The target was the SirB1 N-terminal domain-containing protein from Actinomycetota.

Target sequence: MDVFREFAQLMADRGVEPQLDLACALISNAGDPTHSVDSVLAAVDKISKEVIADDVPSMMKVLFSPREFFGNSMNYDDPANSLLGNVIESKLGIPISLSVLALSVAERKGFSMFGVGMPGHYLCATIAANGDPVYFDPFHGSGTLTASDCRSLYEGLTGLANWSGEFLNPATSRLTVIRILANLKSIYRRKGDVEGIRWVMRMRLAIPEIAASETTEFARLVRGSN

Starting minibinder sequence: MSKEMRLLFFLVDFAEYSLDVADVSIKKAKKKGHKNVAIAEDLKDELSEVFDILKEEERSAVNDIVSMTEDELIDYGDEIEDLALDLYKVLSE

In silico complex, binder last:
């Protein structure tokens, strides 16, 4: 199976949202071939069947409090934390990968959830009965968060005073996939992992929204190679 | 490994990955009846020619010795970039 071609086909139409867990399973297989796409999706199915929950807050409690899945504070820069198959196996991830797991379980249970691309710390959310969004932070395993709680979290993590309510806008599956690959590229770059940079850039080239900028970056690397 | 050999491997990958994306993008554009499919196919053909040249250079390299100069390899990188960007542009219109 050519996961790069399958990923390219999945992402080819910028007007179409991909199935998020499939996109992340393809990324996971590209980064660690020991976790097949089918085995990753089957593992999410299994988790979904084992989680007994009537709503999003209870589902989040079962998954992250008392913690079945945890933020990997000790080895935050391990690229495995971004790979859904490795997250499921190890029970450890980063904000975005743990949020993908939560979103994938919610989808299977018929619960409405969405990602939130807060800079520096990805979150997830649902709409409460009163129409207001309620936020969750799978990395820290907190209960429900208000927008004010998210602002406090942002300011505490970044030390910046530039909060915008737009930071809590829903993230699309396409933007989520792009951010996962950006994070992986950053990690591999910091580690000097040429093979990791190469496969991540291969996947990023297949995403129409960013293909032009990624092509320019690839060409720049050729010019800078000695 | 020599600088030229490292550049060559990188360029072969660059061309190959760009061709894979082009193939998928053109197939999608054909299904939608996109007006610029023929132009995109011509660009892909040019990109394929570059890939074939680089792949042959890689195949014929002996003991990590590449006959192309660093400047020639950089020029191929510029050509791959130009062809890929043009292809993406014509299919986005």
């Amino acid at each position: 199976m050519d996961v790069f071609r399958e990923f390219a086909q999945l992402m080819a139409d910028r007007g179409v949202e991909p199935q998020l867990d499939l996109a992340c399973a393809l990324i996971s297989n590209a980064g660690d071939p020991t976790h097949s796409v089918d085995s990753v999706l089957a593992a999410v199915d299994k988790i979904s069947k084992e989680v007994i929950a009537d709503d999003v807050p209870s589902m989040m409690k079962v998954l992250f409090s008392p913690r079945e899945f945890f933020g990997n504070s000790m080895n935050y820069d391990d690229p495995a934390n971004s790979l859904l198959g490795n997250v499921i196996e190890s029970k450890l991830g980063i904000p975005i990968s743990l949020s993908v797991l939560a979103l994938s379980v919610a989808e299977r249970k018929g619960f409405s959830m969405f990602g939130v691309g807060m800079p520096g710390h990805y979150l997830c959310a649902t709409i409460a009965a009163n129409g207001d969004p309620v936020y969750f932070d799978p990395f820290h395993g907190s209960g429900t968060l208000t927008a004010s709680d998210c602002r406090s979290l942002y300011e505490g993590l970044t030390g910046l005073a530039n909060w915008s309510g737009e930071f809590l806008n829903p993230a699309t599956s396409r933007l989520t996939v792009i951010r996962i690959l950006a994070n992986l590229k950053s990690i591999y770059r910091r580690k000097g992992d040429v093979e990791g940079i190469r496969w991540v850039m291969r996947m990023r080239l297949a995403i129409p929204e960013i293909a032009a900028s990624e092509t320019t970056e690839f060409a720049r690397l050729v010019r800078g190679s000695n | 490994m020599s600088k030229e050999m490292r550049l060559l491997f990188f360029l072969v990958d660059f061309a190959e990955y760009s061709l894979d994306v082009a193939d998928v993008s053109i197939k999608k554009a054909k299904k939608k009846g996109h007006k610029n499919v023929a132009i995109a196919e011509d660009l892909k053909d040019e990109l394929s020619e570059v890939f074939d040249i680089l792949k042959e250079e890689e195949r014929s390299a002996v003991n990590d010795i590449v006959s192309m100069t660093e400047d020639e390899l950089i020029d191929y990188g510029d050509e791959i970039e130009d062809l890929a960007l043009d292809l993406y542009k014509v299919l986005s219109e």

Every structure and binding change described here was predicted by a computer model, and none was observed in an experiment.

## Arginine 6 to methionine

Swapping the binder's arginine 6 for methionine gave a far weaker predicted binder than the starting design. Arg6 sat in the binder's first helix and made no consistent contact with the target, yet the mutant could not be placed on the target with confidence. The contacts offered no explanation, and the starting design remained the current lead.

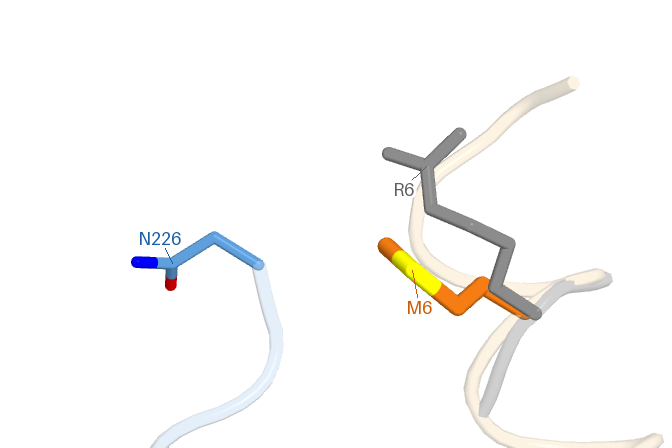
Arginine 6 to methionine near the target's Asn226, overlaid on the earlier design's pose, with the old side chain gray, the new one orange and the target's residues blue. Throughout, dashed lines are the polar contacts of just the one model drawn; the text follows the consensus of the predictions, so the two can differ.

## Leucine 85 to phenylalanine

Taken on its own, leucine 85 to phenylalanine was predicted to disfavor binding heavily. Leu85, in the binder's third helix, had rested against the target's Ala212 and Thr215, while the mutant had no reliable binding pose. A rigid aromatic ring may have been too bulky for a spot that suited leucine. The mutation was dropped.

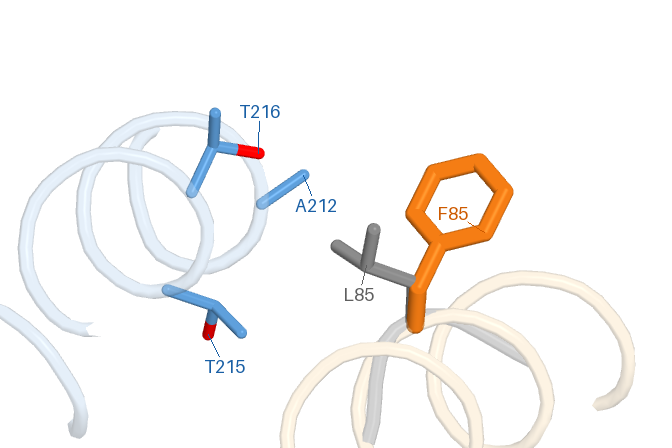
Leucine 85 to phenylalanine, overlaid on the earlier design's pose beside the target's Ala212, Thr215 and Thr216.

## Mutations at 10, 14 and 74

With phenylalanine 10 to asparagine, phenylalanine 14 to leucine and isoleucine 74 to valine in place, the binder was predicted to underperform the current lead. In the first helix, Phe10 had lain against the target's Arg198, Phe218, Leu221 and Val222. Asn10 hydrogen-bonded to Arg198 and still touched Val222, but left the other two uncovered. Leu14 kept the target's Phe218 and Ala219 while losing Thr215.

In the third helix, Ile74 had only grazed the target's Val222 and Arg223, whereas Val74 settled against Arg223. Reduced hydrophobic coverage probably outweighed the gains, though no single mutation could be blamed. None was kept.

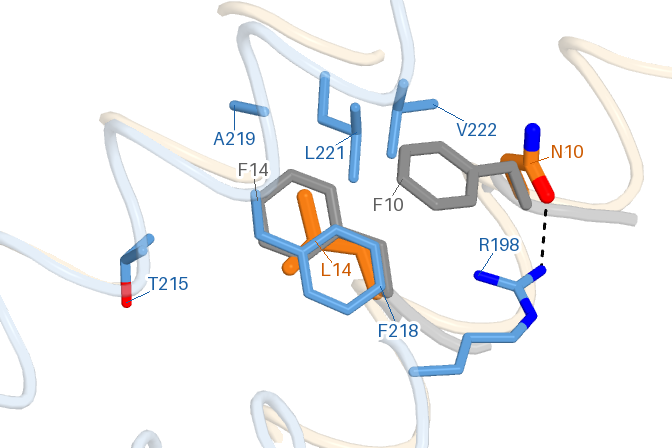
Phenylalanine 10 to asparagine and phenylalanine 14 to leucine, with the target's Arg198, Thr215, Phe218, Ala219, Leu221 and Val222.

## Mutations at 7 and 14

For leucine 7 to valine with phenylalanine 14 to methionine, the prediction was a steep decline from the current lead. Leu7, in the first helix, had packed against the target's Val222, but the shorter valine only brushed Val222 and Ser225. Met14 held on to the target's Phe218 and Ala219 and let go of Thr215.

The changes spread. The binder's Phe10 lost the target's Leu221 and Val222, and its Tyr17 lost Arg198, although its Tyr88 gained Ala212. Together the mutations seemed to loosen the first helix's fit, and both were discarded.

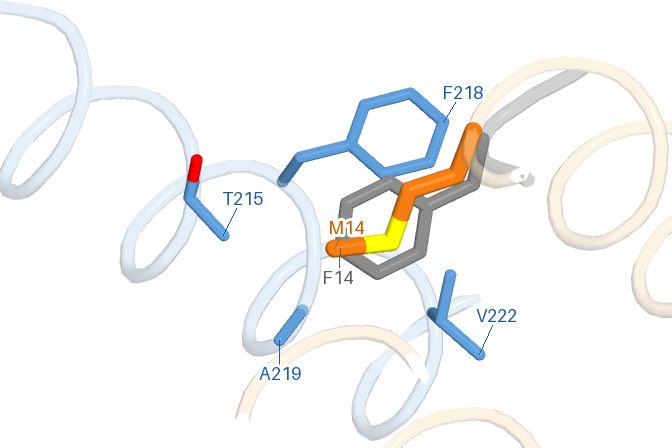
Phenylalanine 14 to methionine, with the target's Thr215, Phe218, Ala219 and Val222.

## Arginine 6 to asparagine

The arginine 6 to asparagine mutant was predicted to engage the target more strongly than the current lead did. Neither residue made a lasting contact with the target, so the interface did not explain the gain. Simply removing the positive charge could not account for it either, since methionine had done that too. This mutant became the current lead.

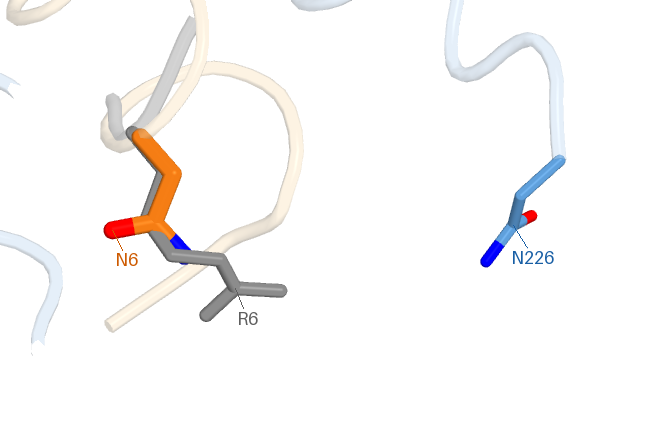
Arginine 6 to asparagine, near the target's Asn226.

## Phenylalanine 14 to tyrosine

When phenylalanine 14 was changed to tyrosine, predicted binding fell sharply. Phe14 had nestled against the target's Thr215, Phe218 and Ala219, and with tyrosine the model found no convincing pose. Tyrosine adds only a hydroxyl, but that group needs room and a hydrogen-bond partner, which this largely nonpolar site may have lacked. Phe14 stayed.

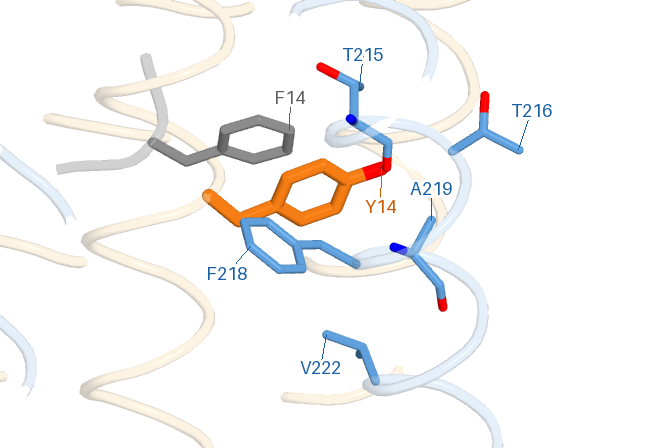
Phenylalanine 14 to tyrosine, with the target's Thr215, Thr216, Phe218, Ala219 and Val222.

## Mutations at 11, 13 and 73

Changing leucine 11 to methionine, aspartate 13 to glutamate and leucine 73 to alanine left the binder much weaker in the prediction. In the first helix, Met11 touched the target's Val222 as leucine had, and Glu13 preserved aspartate's packing and salt bridge with the target's Arg198. In the third helix, Ala73 gave up leucine's faint contact with Val222.

The binder's Val24 gained the target's Arg5, while its Tyr17 lost Arg198. Such modest shifts did not readily explain so large a drop, and the current lead stood.

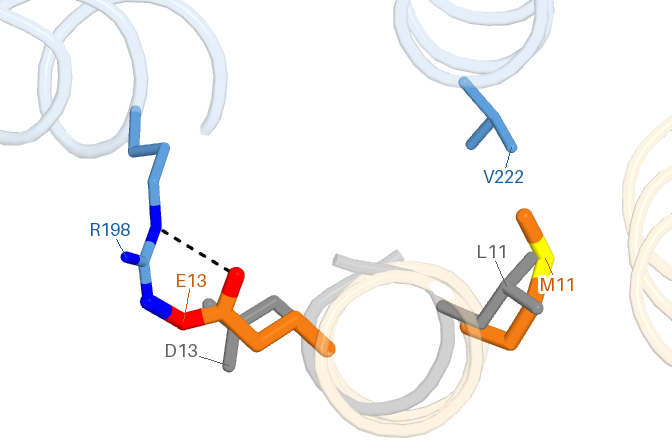
Aspartate 13 to glutamate and leucine 11 to methionine, with the target's Arg198 and Val222.

## Mutations at 7, 13 and 81

Taken together, leucine 7 to isoleucine, aspartate 13 to tyrosine and glutamate 81 to methionine were computed to strongly disfavor binding. In the current lead, Leu7 touched the target's Val222 and Asp13 formed a salt bridge with its Arg198. Glu81, in the third helix, lay against the target's Ala219, hydrogen-bonded to Thr216 and paired with Arg223.

The mutant had no trustworthy pose. Removing acids that faced target arginines was a plausible cause, but the effect of the branched isoleucine could not be separated out. All three mutations were dropped.

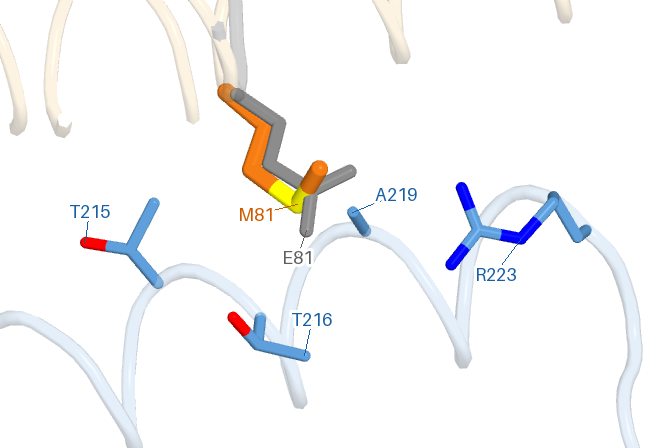
Glutamate 81 to methionine, overlaid on the earlier design's pose beside the target's Thr215, Thr216, Ala219 and Arg223.

## Mutations at 13 and 14

With aspartate 13 to proline and phenylalanine 14 to proline in place, the modelled binder fell far short of the current lead. No dependable pose emerged. The mutations removed both the charge that paired with the target's Arg198 and the ring that covered its Thr215, Phe218 and Ala219. Proline also cannot donate a backbone hydrogen bond, so two in a row probably disrupted the first helix. Neither was kept.

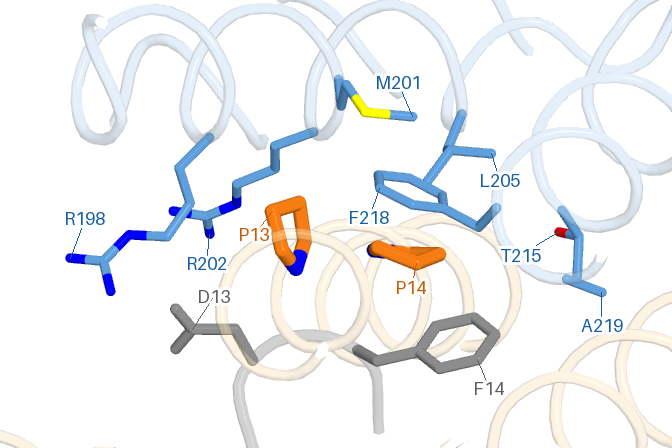
Aspartate 13 to proline and phenylalanine 14 to proline, with target residues including Arg198, Thr215, Phe218 and Ala219.

## Mutations at 14 and 21

For phenylalanine 14 to leucine with valine 21 to threonine, predicted affinity dropped far below that of the current lead. Val21, further along the first helix, had sat against the target's Leu205 and Ala206. The mutant could not be positioned with any certainty. Threonine is shaped like valine but brings a hydroxyl to that nonpolar patch, and leucine offers less surface than phenylalanine. Either or both may have hurt, and both were discarded.

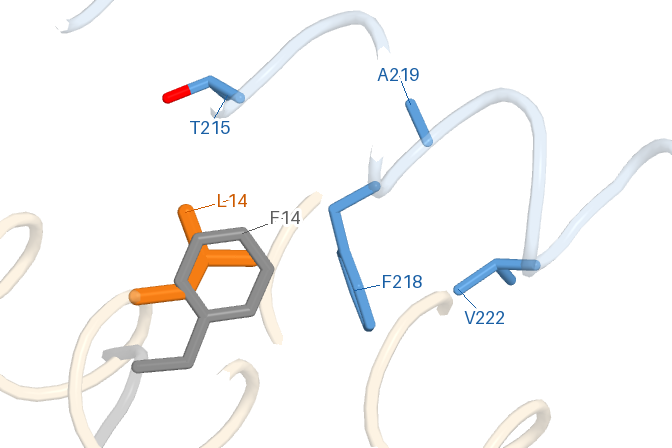
Phenylalanine 14 to leucine, with the target's Thr215, Phe218, Ala219 and Val222.

## Lysine 27 to proline

The lysine 27 to proline mutant was expected to bind less strongly than the current lead. Lys27, in the first helix, had placed a positive charge near the target's Arg5, and Pro27 made no steady contact. Any relief from that repulsion was probably outweighed by the strain of a proline in a helix. Lys27 stayed.

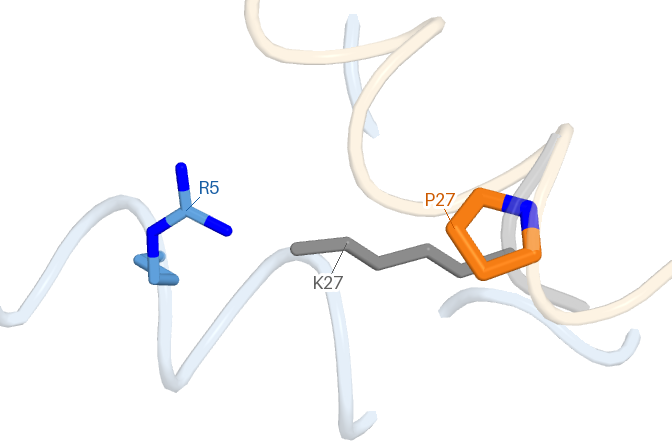
Lysine 27 to proline, beside the target's Arg5.

## Valine 21 to glutamine

Changing valine 21 to glutamine sent predicted binding well down. Gln21 still reached the target's Leu205 and Ala206, but its neighbors suffered. The binder's Tyr17 lost the target's Arg198, its Asp23 lost a salt bridge with Arg5, and its Val24 lost Gln9. Together with the threonine result, this suggested that the patch preferred a compact, nonpolar side chain. The current lead was unchanged.

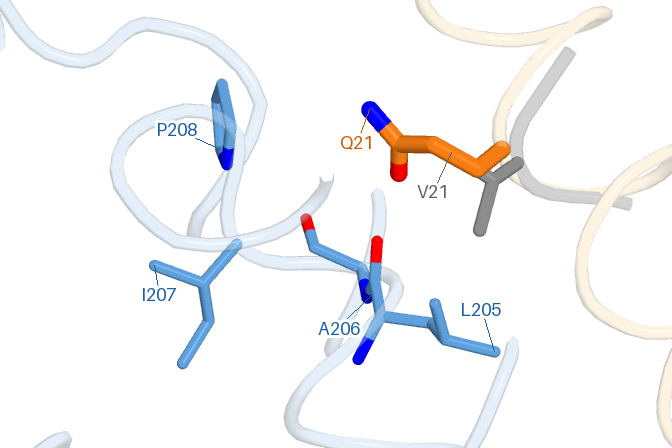
Valine 21 to glutamine, with the target's Leu205, Ala206, Ile207 and Pro208.

## Mutations at 16 and 17

With glutamate 16 swapped to methionine and tyrosine 17 to glutamine, predicted binding ended up about level with the current lead. Both sat in the first helix. Glu16 had made no regular contact, and Met16 only skimmed the target's Arg202. Tyr17 had spanned the target's Arg198, Arg202, Leu205 and Phe218. Gln17 kept Arg202 and Leu205 and added a hydrogen bond to the backbone of Arg202.

The binder's Phe9, Asp13 and Phe14 picked up the target's Arg198, Arg202 and Leu205, respectively. Meanwhile its Val21 lost Leu205, and salt bridges broke between its Asp20 and the target's Arg202, and between its Lys32 and the target's Asp13. Gains and losses apparently cancelled, and the pair was not carried forward.

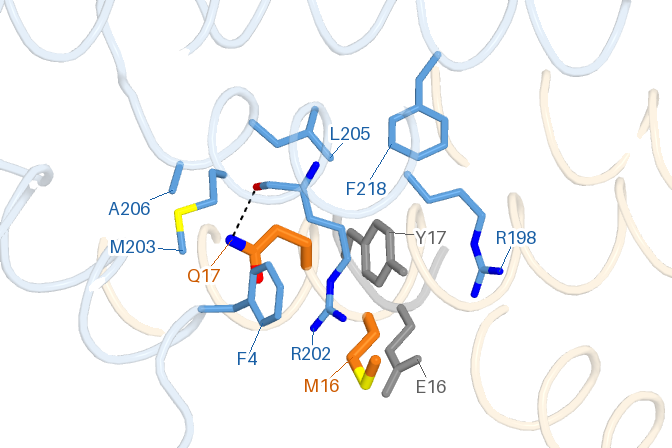
Tyrosine 17 to glutamine and glutamate 16 to methionine, with target residues including Arg198, Arg202, Leu205 and Phe218.

## Mutations at 10 and 84

Taken together, phenylalanine 10 to leucine and alanine 84 to serine were predicted to favor binding. In the current lead, Phe10 touched the target's Arg198, Phe218 and Leu221. Leu10 traded Arg198 for Val222, giving it wholly hydrophobic partners that plausibly suited it better than they would the asparagine tried earlier. Ser84, in the third helix, grazed the target's Thr215 as alanine had.

The binder's Asp23 and Val24 also gained packing against the target's Arg5, and its Tyr88 hydrogen-bonded to Thr215. The credit could not be divided, and both mutations entered the current lead.

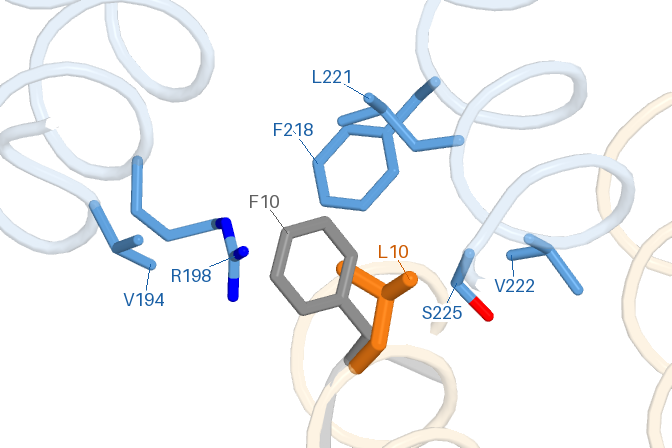
Phenylalanine 10 to leucine, with target residues including Arg198, Phe218, Leu221 and Val222.

## Tyrosine 88 to isoleucine

With tyrosine 88 changed to isoleucine, the binder roughly matched the current lead in predicted binding. Ile88, in the third helix, still covered the target's Ala211 and Ala212 but could not make tyrosine's hydrogen bond to Thr215. The binder's Glu81 also lost its packing on Thr215. Nonpolar coverage seemed to matter more here than the hydrogen bond. Tyr88 was retained.

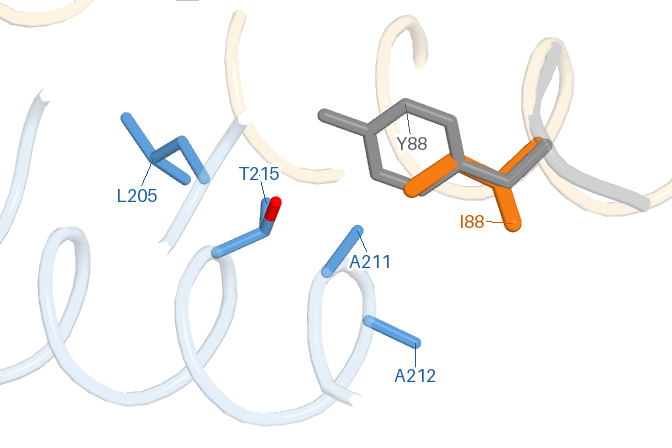
Tyrosine 88 to isoleucine, with the target's Leu205, Ala211, Ala212 and Thr215.

## Mutations at 25, 28 and 61

For serine 25 to phenylalanine, lysine 28 to leucine and alanine 61 to isoleucine, the prediction was an improvement over the current lead. Ser25, in the first helix, had made no persistent contact, but Phe25 reached the target's Ala12, Ala206, Pro208 and Ala211. Leu28 lay against the target's Ala12 and Asp13 as lysine had. Position 61, in a binder loop, had no stable contact before or after.

The binder's Asp23 lost its packing on the target's Arg5 but kept the salt bridge. Covering fresh nonpolar surface with the ring was the likeliest source of the gain, though it was never tested alone. All three mutations were kept.

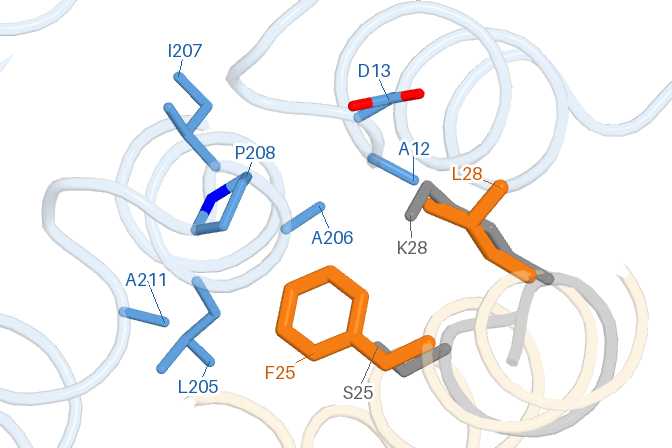
Serine 25 to phenylalanine and lysine 28 to leucine, with target residues including Ala12, Asp13, Ala206, Pro208 and Ala211.

## The final design

That last mutant was the best overall, with a confidently modelled interface and far better predicted binding than the start. It carried Asn6, Leu10, Phe25, Leu28, Ile61 and Ser84.

Final sequence: MSKEMNLLFLLVDFAEYSLDVADVFIKLAKKKGHKNVAIAEDLKDELSEVFDILKEEERSIVNDIVSMTEDELIDYGDEIEDLSLDLYKVLSE

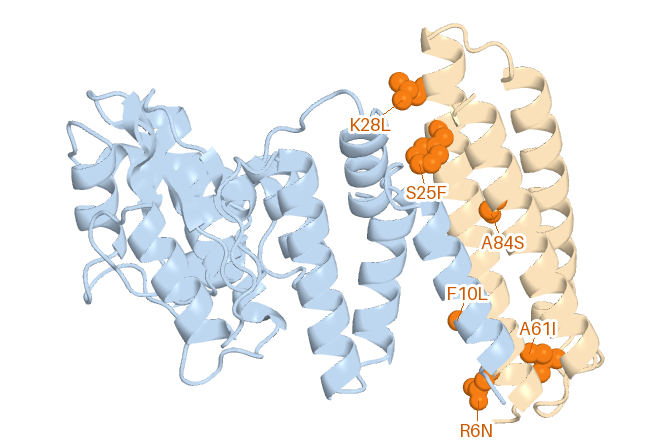
The whole final complex, with the target pale blue, the binder pale orange and the side chains that differ from the start as orange spheres.

## What this target wants from a binder

The predictions favored a hydrophobic stripe along the binder's first helix. Leu7, Leu10 and Leu11 gathered around the target's Val222, and Phe14 covered its Thr215, Phe218 and Ala219. Every mutant that replaced Phe14 fared worse, though only tyrosine was tested alone. Further along, compact Val21 suited the target's Leu205 and Ala206, and Phe25 extended the stripe to its Ala12 and Pro208. In the third helix, leucine was preferred to phenylalanine at 85, while 88 accepted tyrosine or isoleucine.

Around this core, the favored design paired acids with the target's arginines: the binder's Asp13 with Arg198, Asp20 with Arg202, Asp23 with Arg5, and Asp78 and Glu81 with Arg223. Asparagine was favored at binder position 6, for reasons the contacts did not reveal.

The predictions argued against prolines in the first helix, polar groups at 14 or 21, and an aromatic ring at 85. They also warned against stripping away the acids at 13 and 81, although those were only changed alongside other residues.